Side-chain size and chemistry in a minibinder for a Dyadobacter response regulator

The target is a response regulator receiver domain-containing protein from Dyadobacter: MKIALIDQHPVLRSGMRIFLRSHFQNLTMLQTSCLQSFSQGDDDDSFDIIIIGMTEEANGIDNVALKRIMRENPESSFVVYAGKLQQELAVSLMNEGVSGYLLKRNHPDELVKCIQTVVKGDKYLCKEVQIPMDVY

The starting design is a 94-residue helical minibinder: SYVMPLKEFKERLPGAIQEFLDDAKANKPLRTKEDYEDLPSVHLWAMGALRAVAENFIEGAPEGEHERRRKIAKKALKKAEKRLDEVVEEIRAL

Predicted complex (target, then binder):
């Protein structure tokens, strides 16, 4: 399984990497600090999952870079991982094709459940978001 | 199936913590208010990794060894958590 992890917080990114490698055998990971620097690299294999950390600022996520990466990686399941809950943004992201939405403060086992869900082609929305998944 | 040797288990816990500290030192990790507010989540993730190593050490072994390995893992995790607390405080001070 091949996962990209995109997060500006290097310490949180390291903790997530070590955690995921402890839970999934044969895991290949690419790590980068921002959407702008993300590329598929030299490998022909597509990512199964692309995990993107959000900042808490008003723009939250770079929509232009996100849409580009989603177009370039149509076979990948996208997971957004946020520091604070933004309910309307979470629903908008899911409507744009994001497969999972989590909070950084959720229990790490929620990320394992999310990965297991999105690789099946299903959506994963953390319980803190109160808008039903079928709205989108 | 793979049965993790005790020597490997005892090396993996401090090794994971050291990798975490080394990454923090290399990346200047705490620059914003959000970065400091995320430290409890960082600790939660690191403890999750340590517990997963312990689960693999226990569950990879024959069932008759599980109780003995559980006792070993409990002691090792308690020691590792104390070291992780020290490392998180060291990171906070960077």
């Amino acid at each position: 399984m091949k996962i990209a992890l995109i997060d500006q917080h290097p310490v949180l990114r390291s903790g997530m990497r070590i955690f995921l490698r402890s839970h999934f055998q044969n895991l290949t990971m690419l790590q980068t600090s921002c959407l702008q620097s993300f590329s598929q690299g030299d490998d022909d294999d597509s990512f199964d999952i692309i995990i993107i950390g959000m900042t808490e600022e008003a723009n939250g996520i770079d929509n232009v870079a996100l849409k580009r990466i989603m177009r370039e990686n149509p076979e990948s399941s996208f997971v957004v991982y946020a520091g604070k809950l933004q309910q309307e943004l979470a629903v908008s992201l899911m409507n744009e094709g994001v497969s999972g939405y989590l909070l950084k403060r959720n229990h790490p086992d929620e990320l394992v459940k999310c990965i297991q869900t999105v690789v099946k082609g299903d959506k994963y929305l953390c319980k803190e978001v109160q808008i039903p998944m079928d709205v989108y | 199936s793979y049965v993790m040797p005790l020597k490997e288990f005892k090396e993996r816990l401090p090794g994971a913590i050291q990798e975490f500290l080394d990454d923090a030192k290399a990346n200047k990790p705490l620059r914003t208010k959000e970065d400091y507010e995320d430290l409890p989540s960082v600790h939660l993730w690191a403890m999750g990794a340590l517990r997963a190593v312990a689960e693999n050490f226990i569950e990879g072994a024959p069932e008759g060894e599980h109780e003995r390995r559980r006792k070993i893992a409990k002691k090792a995790l308690k020691k590792a958590e104390k070291r992780l607390d020290e490392v998180v405080e060291e990171i906070r001070a960077l």

The site centres on a target helix that displays Pro10, Val11, Leu12, Gly15, Met16, Ile18 and Phe19. Pro108 extends this largely nonpolar surface, and His9, Ser14, Arg17, Ser22, His23 and Lys104 provide polar groups. The binder meets the site mainly through its first two helices.

All structures and outcomes here are computed by a structural model, so they are plausible predictions that no experiment has checked. Every mutation is in the binder, and each design is compared with the template, the best design so far.

Design 1 changes alanine 49 to tryptophan, and predicted binding is much weaker. In the template, this second-helix alanine rests against the target's Ile18 and Phe19. With tryptophan, the binder cannot be placed reliably, probably because the large ring has no room between the helices.

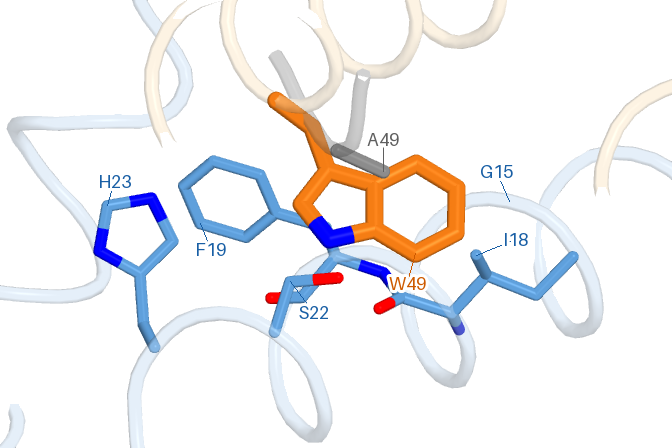
Alanine 49 to tryptophan, overlaid on the template's pose near target Ile18 and Phe19, with the old side chain gray, the new one orange and target residues blue. Only one of the repeated predictions is pictured each time, with dashes for its possible hydrogen bonds; a bond that most other predictions lack is treated as absent in the text.

Design 2 combines glutamate 19 to aspartate with aspartate 35 to glutamate. The modelled interaction gets weaker. Originally, Glu19 in the first helix forms a salt bridge with target Arg17 and touches Ile18, while Asp35 in the second hydrogen-bonds through its backbone to target His9. Both mutations keep the charge and alter the reach, but the new arrangement is uncertain and their effects cannot be separated.

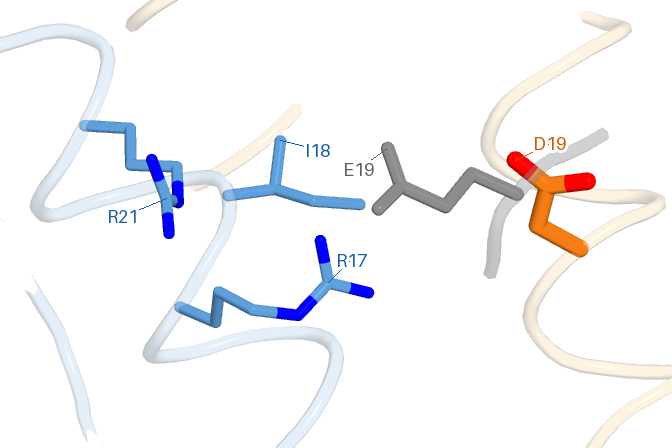
Glutamate 19 to aspartate, with target Arg17, Ile18 and Arg21.

With glycine 48 to phenylalanine and alanine 49 to isoleucine, in design 3, the modelled interface deteriorates sharply. The glycine only grazes target Phe19 and His23, next to the alanine's contact with Ile18 and Phe19. No dependable complex emerges. Crowding is again a likely cause, though either mutation could be responsible.

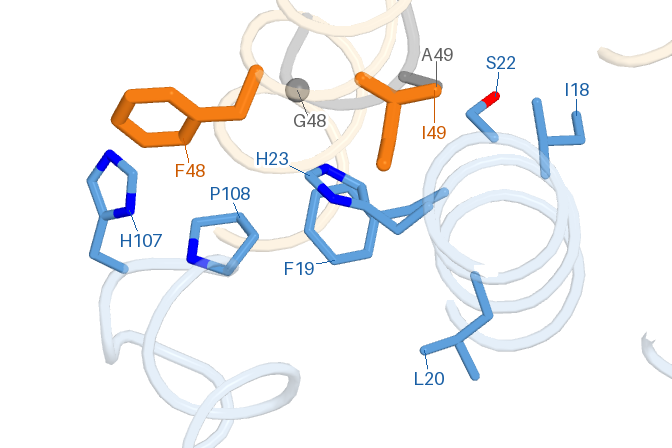
Glycine 48 to phenylalanine and alanine 49 to isoleucine, overlaid on the template's pose near target Ile18, Phe19 and His23.

Design 4 changes glutamate 19 to tyrosine, and the predicted effect is negative. A neutral ring cannot reproduce the salt bridge to target Arg17. That loss or the added bulk may matter, but the binder's position is too uncertain to tell.

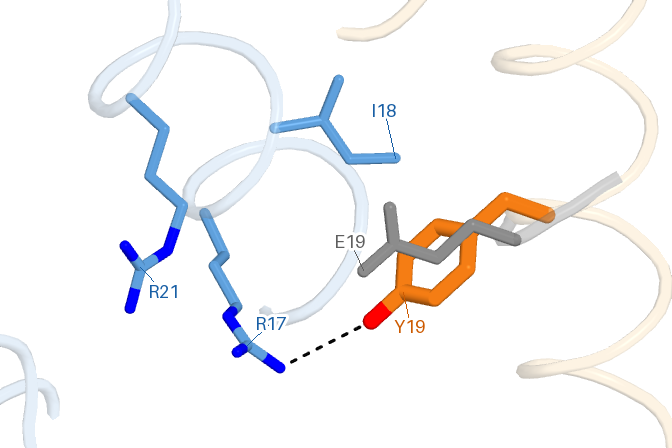
Glutamate 19 to tyrosine beside target Arg17, Ile18 and Arg21.

Design 5 pairs valine 42 to glutamate with alanine 52 to serine. Predicted binding is far weaker. Along the template's second helix, the valine meets target Val11 and Leu12, and the alanine meets target Ser22 and His23. The variant has no reliable placement. Burying a carboxylate among nonpolar groups is costly, which makes the glutamate the likelier cause, although the serine may contribute.

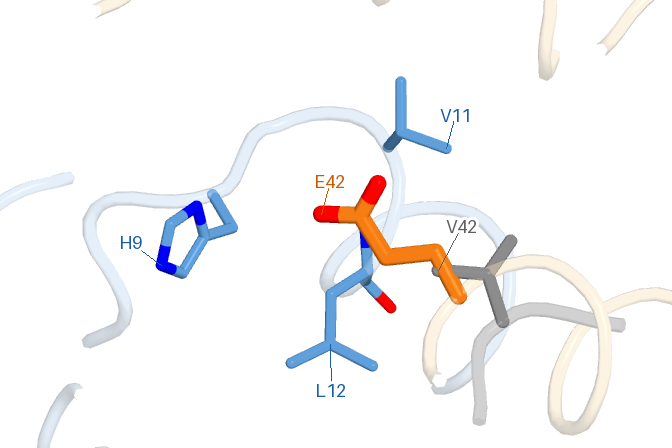
Valine 42 to glutamate near target His9, Val11 and Leu12.

Design 6 pairs serine 41 to valine with tryptophan 45 to leucine. The modelled interaction gets much stronger. Both lie in the second helix. Where the serine only brushes target Lys104, valine settles against it, plausibly using the lysine's hydrocarbon stem. Leucine keeps the tryptophan's contacts with target Gly15, Met16, Phe19 and Pro108 but gives up Leu111. Elsewhere, binder Glu37 gains contact with target His9 and a hydrogen bond to the backbone of target Glu56, while binder Asp35 loses its hydrogen bond. The pair shares the credit, and this design becomes the template.

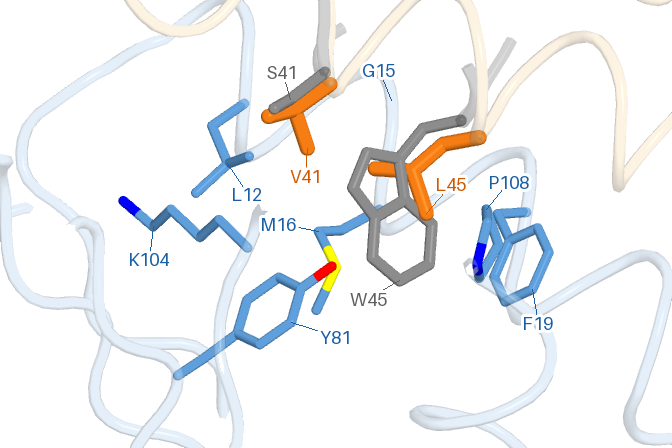
Serine 41 to valine and tryptophan 45 to leucine, with target Gly15, Met16, Phe19, Lys104 and Pro108.

In design 7, leucine 30 to phenylalanine leaves predicted binding about the same. Neither side chain makes lasting contact with the target from this spot at the end of the first helix, and the template keeps leucine.

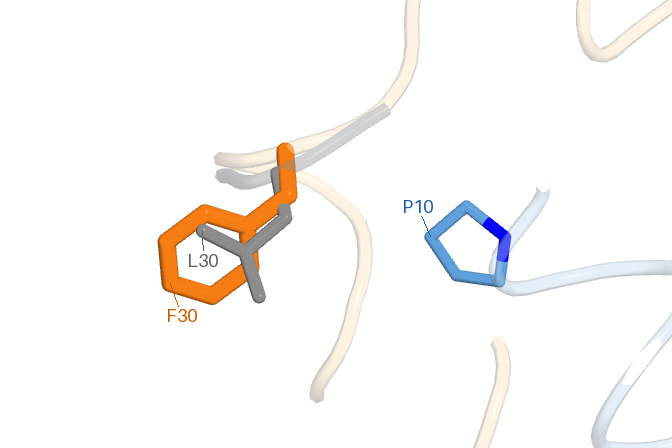
Leucine 30 to phenylalanine, with target Pro10.

Design 8 changes leucine 44 to phenylalanine and asparagine 56 to aspartate, with a strongly negative predicted effect. In the binder's second helix, position 44 still touches target Pro108, and position 56 still skims target Ser22 and Gln25. Binder Glu37 loses its hydrogen bond, but these modest differences do not explain so large a decline.

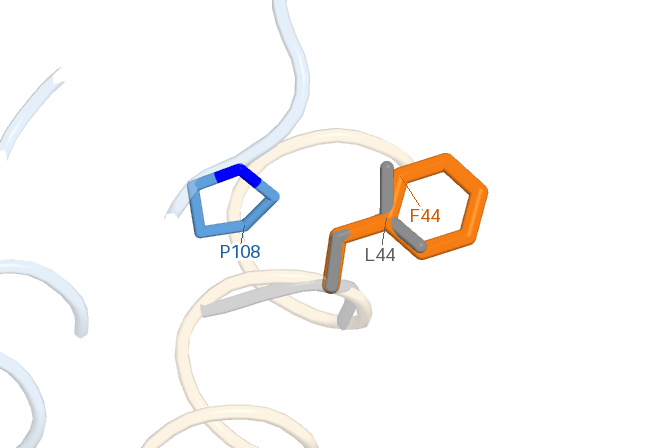
Leucine 44 to phenylalanine beside target Pro108.

Design 9 combines glutamate 19 to aspartate with valine 53 to isoleucine. The modelled interaction is essentially unchanged, and neither is kept. The shorter acid loses this template's salt bridges to target Arg17 and Arg21 and its contact with Ile18. Binder position 53 stays at the fringe of target Ser22, and binder Phe20 gains contact with target Ser14. The bridges may be dispensable here, or other changes may offset their loss.

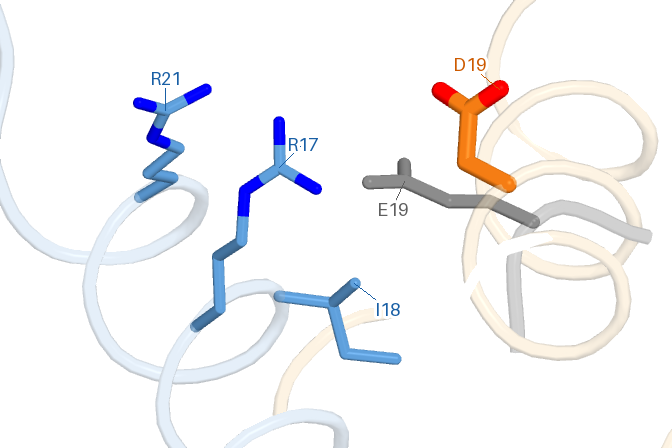
Glutamate 19 to aspartate near target Arg17, Ile18 and Arg21.

Design 10 changes leucine 45 to phenylalanine, and the modelled interface deteriorates greatly. The ring retains the leucine's partners and also reaches target Leu12, Tyr81 and Leu111, while binder Glu37 loses its hold on target His9 and Glu56. Touching more residues need not mean fitting better: this pocket seems to suit a branched aliphatic side chain more than a rigid ring.

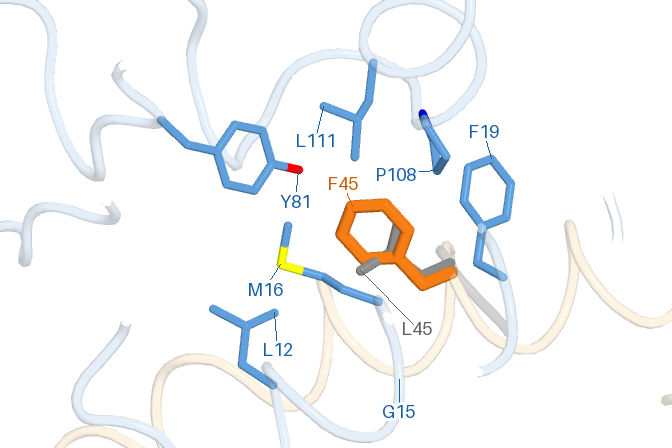
Leucine 45 to phenylalanine among target Leu12, Met16, Phe19, Tyr81, Pro108 and Leu111.

Design 11 joins leucine 39 to alanine with leucine 45 to phenylalanine. Predicted binding is much weaker. Binder Leu39 has only glancing contact with target Val11 in the template, and the variant cannot be positioned with confidence. Given design 10, the phenylalanine could account for the decline.

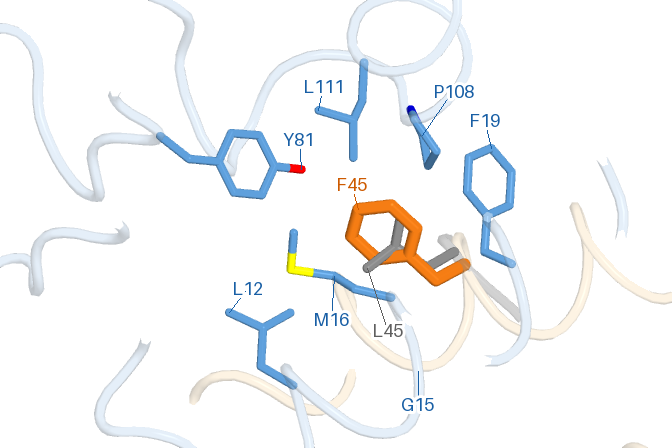
Leucine 45 to phenylalanine, with target Gly15, Met16, Phe19 and Pro108.

Design 12 changes arginine 31 to leucine, and the modelled interface improves. From the loop between the first two helices, arginine scarcely reaches target Val11, whereas leucine lies against both Pro10 and Val11. Covering these nonpolar residues probably explains the gain. It comes even though binder Glu37 loses its contacts with target His9 and Glu56, so those appear inessential. Leu31 joins the template.

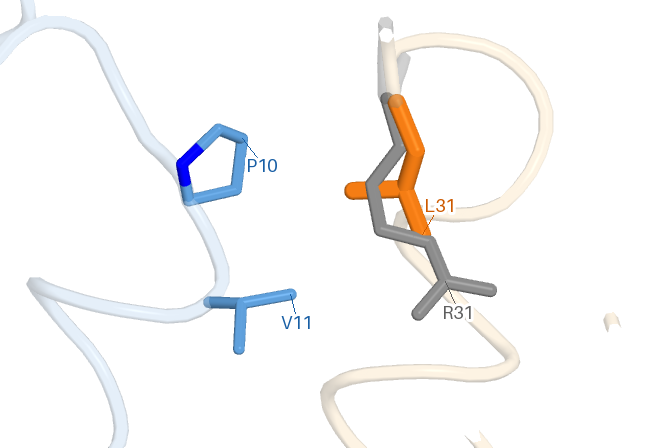
Arginine 31 to leucine beside target Pro10 and Val11.

In design 13, valine 41 to leucine accompanies valine 42 to arginine, and the modelled interaction gets far weaker. The template's valines contact target Lys104, Val11 and Leu12, whereas the variant yields no trustworthy complex. As in design 5, a charge facing a nonpolar patch is suspect, but the accompanying mutation prevents a firm conclusion.

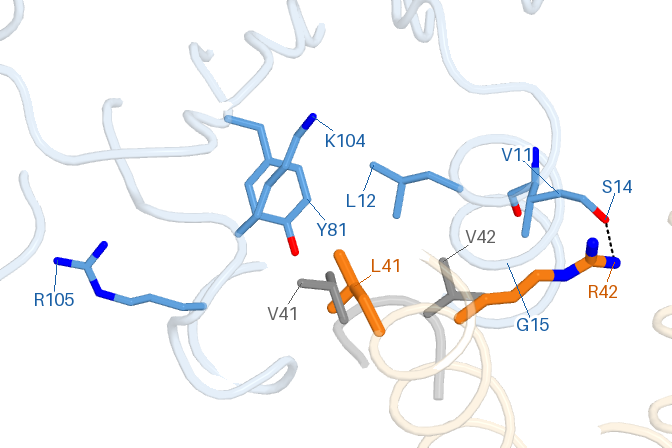
Valine 41 to leucine and valine 42 to arginine, with target Val11, Leu12 and Lys104.

Design 14 changes alanine 16 to isoleucine, with a roughly neutral predicted effect. From the first helix, alanine just reaches target Ile18, and isoleucine only brushes Ile18 and Ser22. The extra carbons apparently bury little surface, and alanine stays.

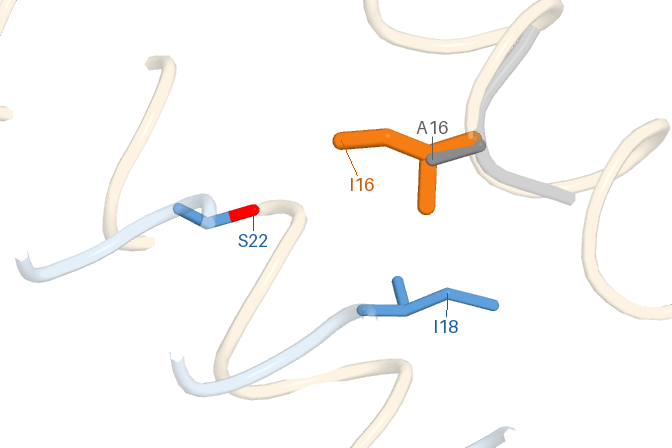
Alanine 16 to isoleucine near target Ile18 and Ser22.

With asparagine 27 to tryptophan, in design 15, predicted binding is weaker. This first-helix position keeps its contact with target Pro10 and adds Val11 and a hydrogen bond to Ser14. Binder Glu37 regains its contacts too, but binder Phe20 loses target Val11. The ring may be displacing a neighbour that already fits well.

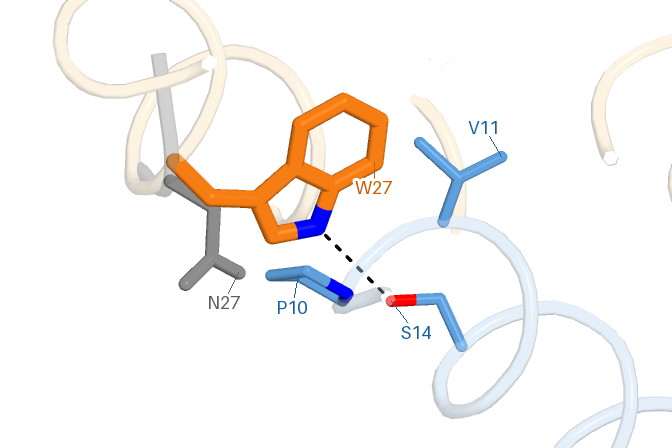
Asparagine 27 to tryptophan, with target Pro10, Val11 and Ser14.

Design 16 changes aspartate 35 to tyrosine, and the modelled interface deteriorates markedly. Aspartate sits against target His9, whereas tyrosine finds no stable partner. A short polar side chain may fit best beside this histidine, which is also consistent with design 2.

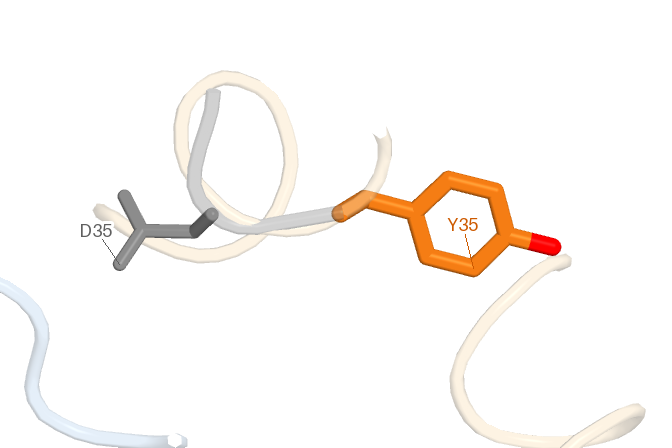
Aspartate 35 to tyrosine, with the template overlaid on the new pose and no target residue near enough to draw.

Design 17 combines leucine 44 to alanine with alanine 46 to valine. The predicted effect is positive, and both are kept. Alanine preserves the contact with target Pro108, while valine brings a previously unengaged position into light contact with target Gly15. Redistributing bulk around binder Leu45 may seat the second helix better, but neither mutation is tested alone.

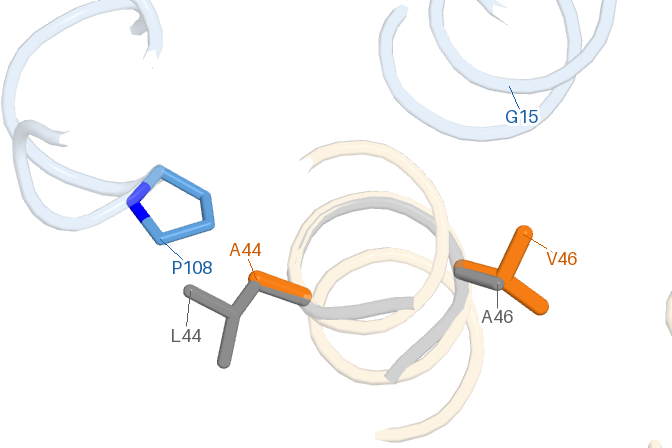
Leucine 44 to alanine and alanine 46 to valine, with target Gly15 and Pro108.

Design 17 is the best overall, with a confidently modelled interface and much stronger predicted binding than the start. It carries Leu31, Val41, Ala44, Leu45 and Val46: SYVMPLKEFKERLPGAIQEFLDDAKANKPLLTKEDYEDLPVVHALVMGALRAVAENFIEGAPEGEHERRRKIAKKALKKAEKRLDEVVEEIRAL

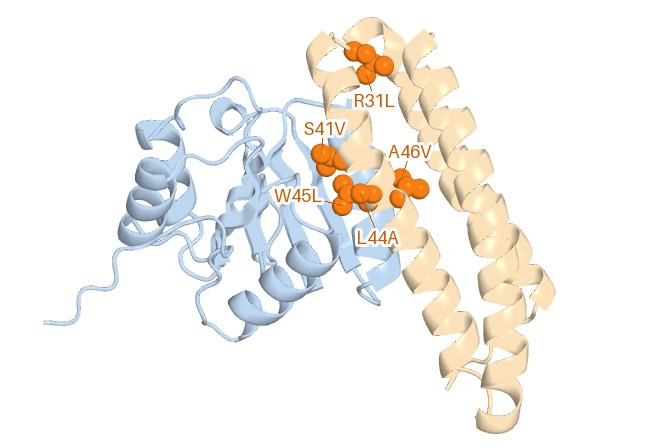
The final complex, with the target pale blue, the binder pale orange and side chains that differ from the start as orange spheres.

Against this target, the predictions favor a core of modestly sized aliphatic side chains. Binder Leu45 fits among target Gly15, Met16, Phe19 and Pro108, binder Val42 covers target Val11 and Leu12, and binder Leu31 extends that cover to target Pro10. The binder's Val41, Ala44 and Val46 are favored too, although each is supported only as part of a pair. Its position 49, facing target Ile18, appears best kept small.

Around this core, the favored binder keeps polar residues: Asp35 and Asp38 at target His9, Asn27 at target Pro10, and Glu19 and Asp23 at target Arg17, though the Glu19 bridge may be expendable. The predictions argue against aromatic replacements at binder positions 19, 27, 35, 45 and 49 and, less directly, against either charge at 42. They favor a close fit to the nonpolar helix over extra bulk, even when that bulk adds contacts.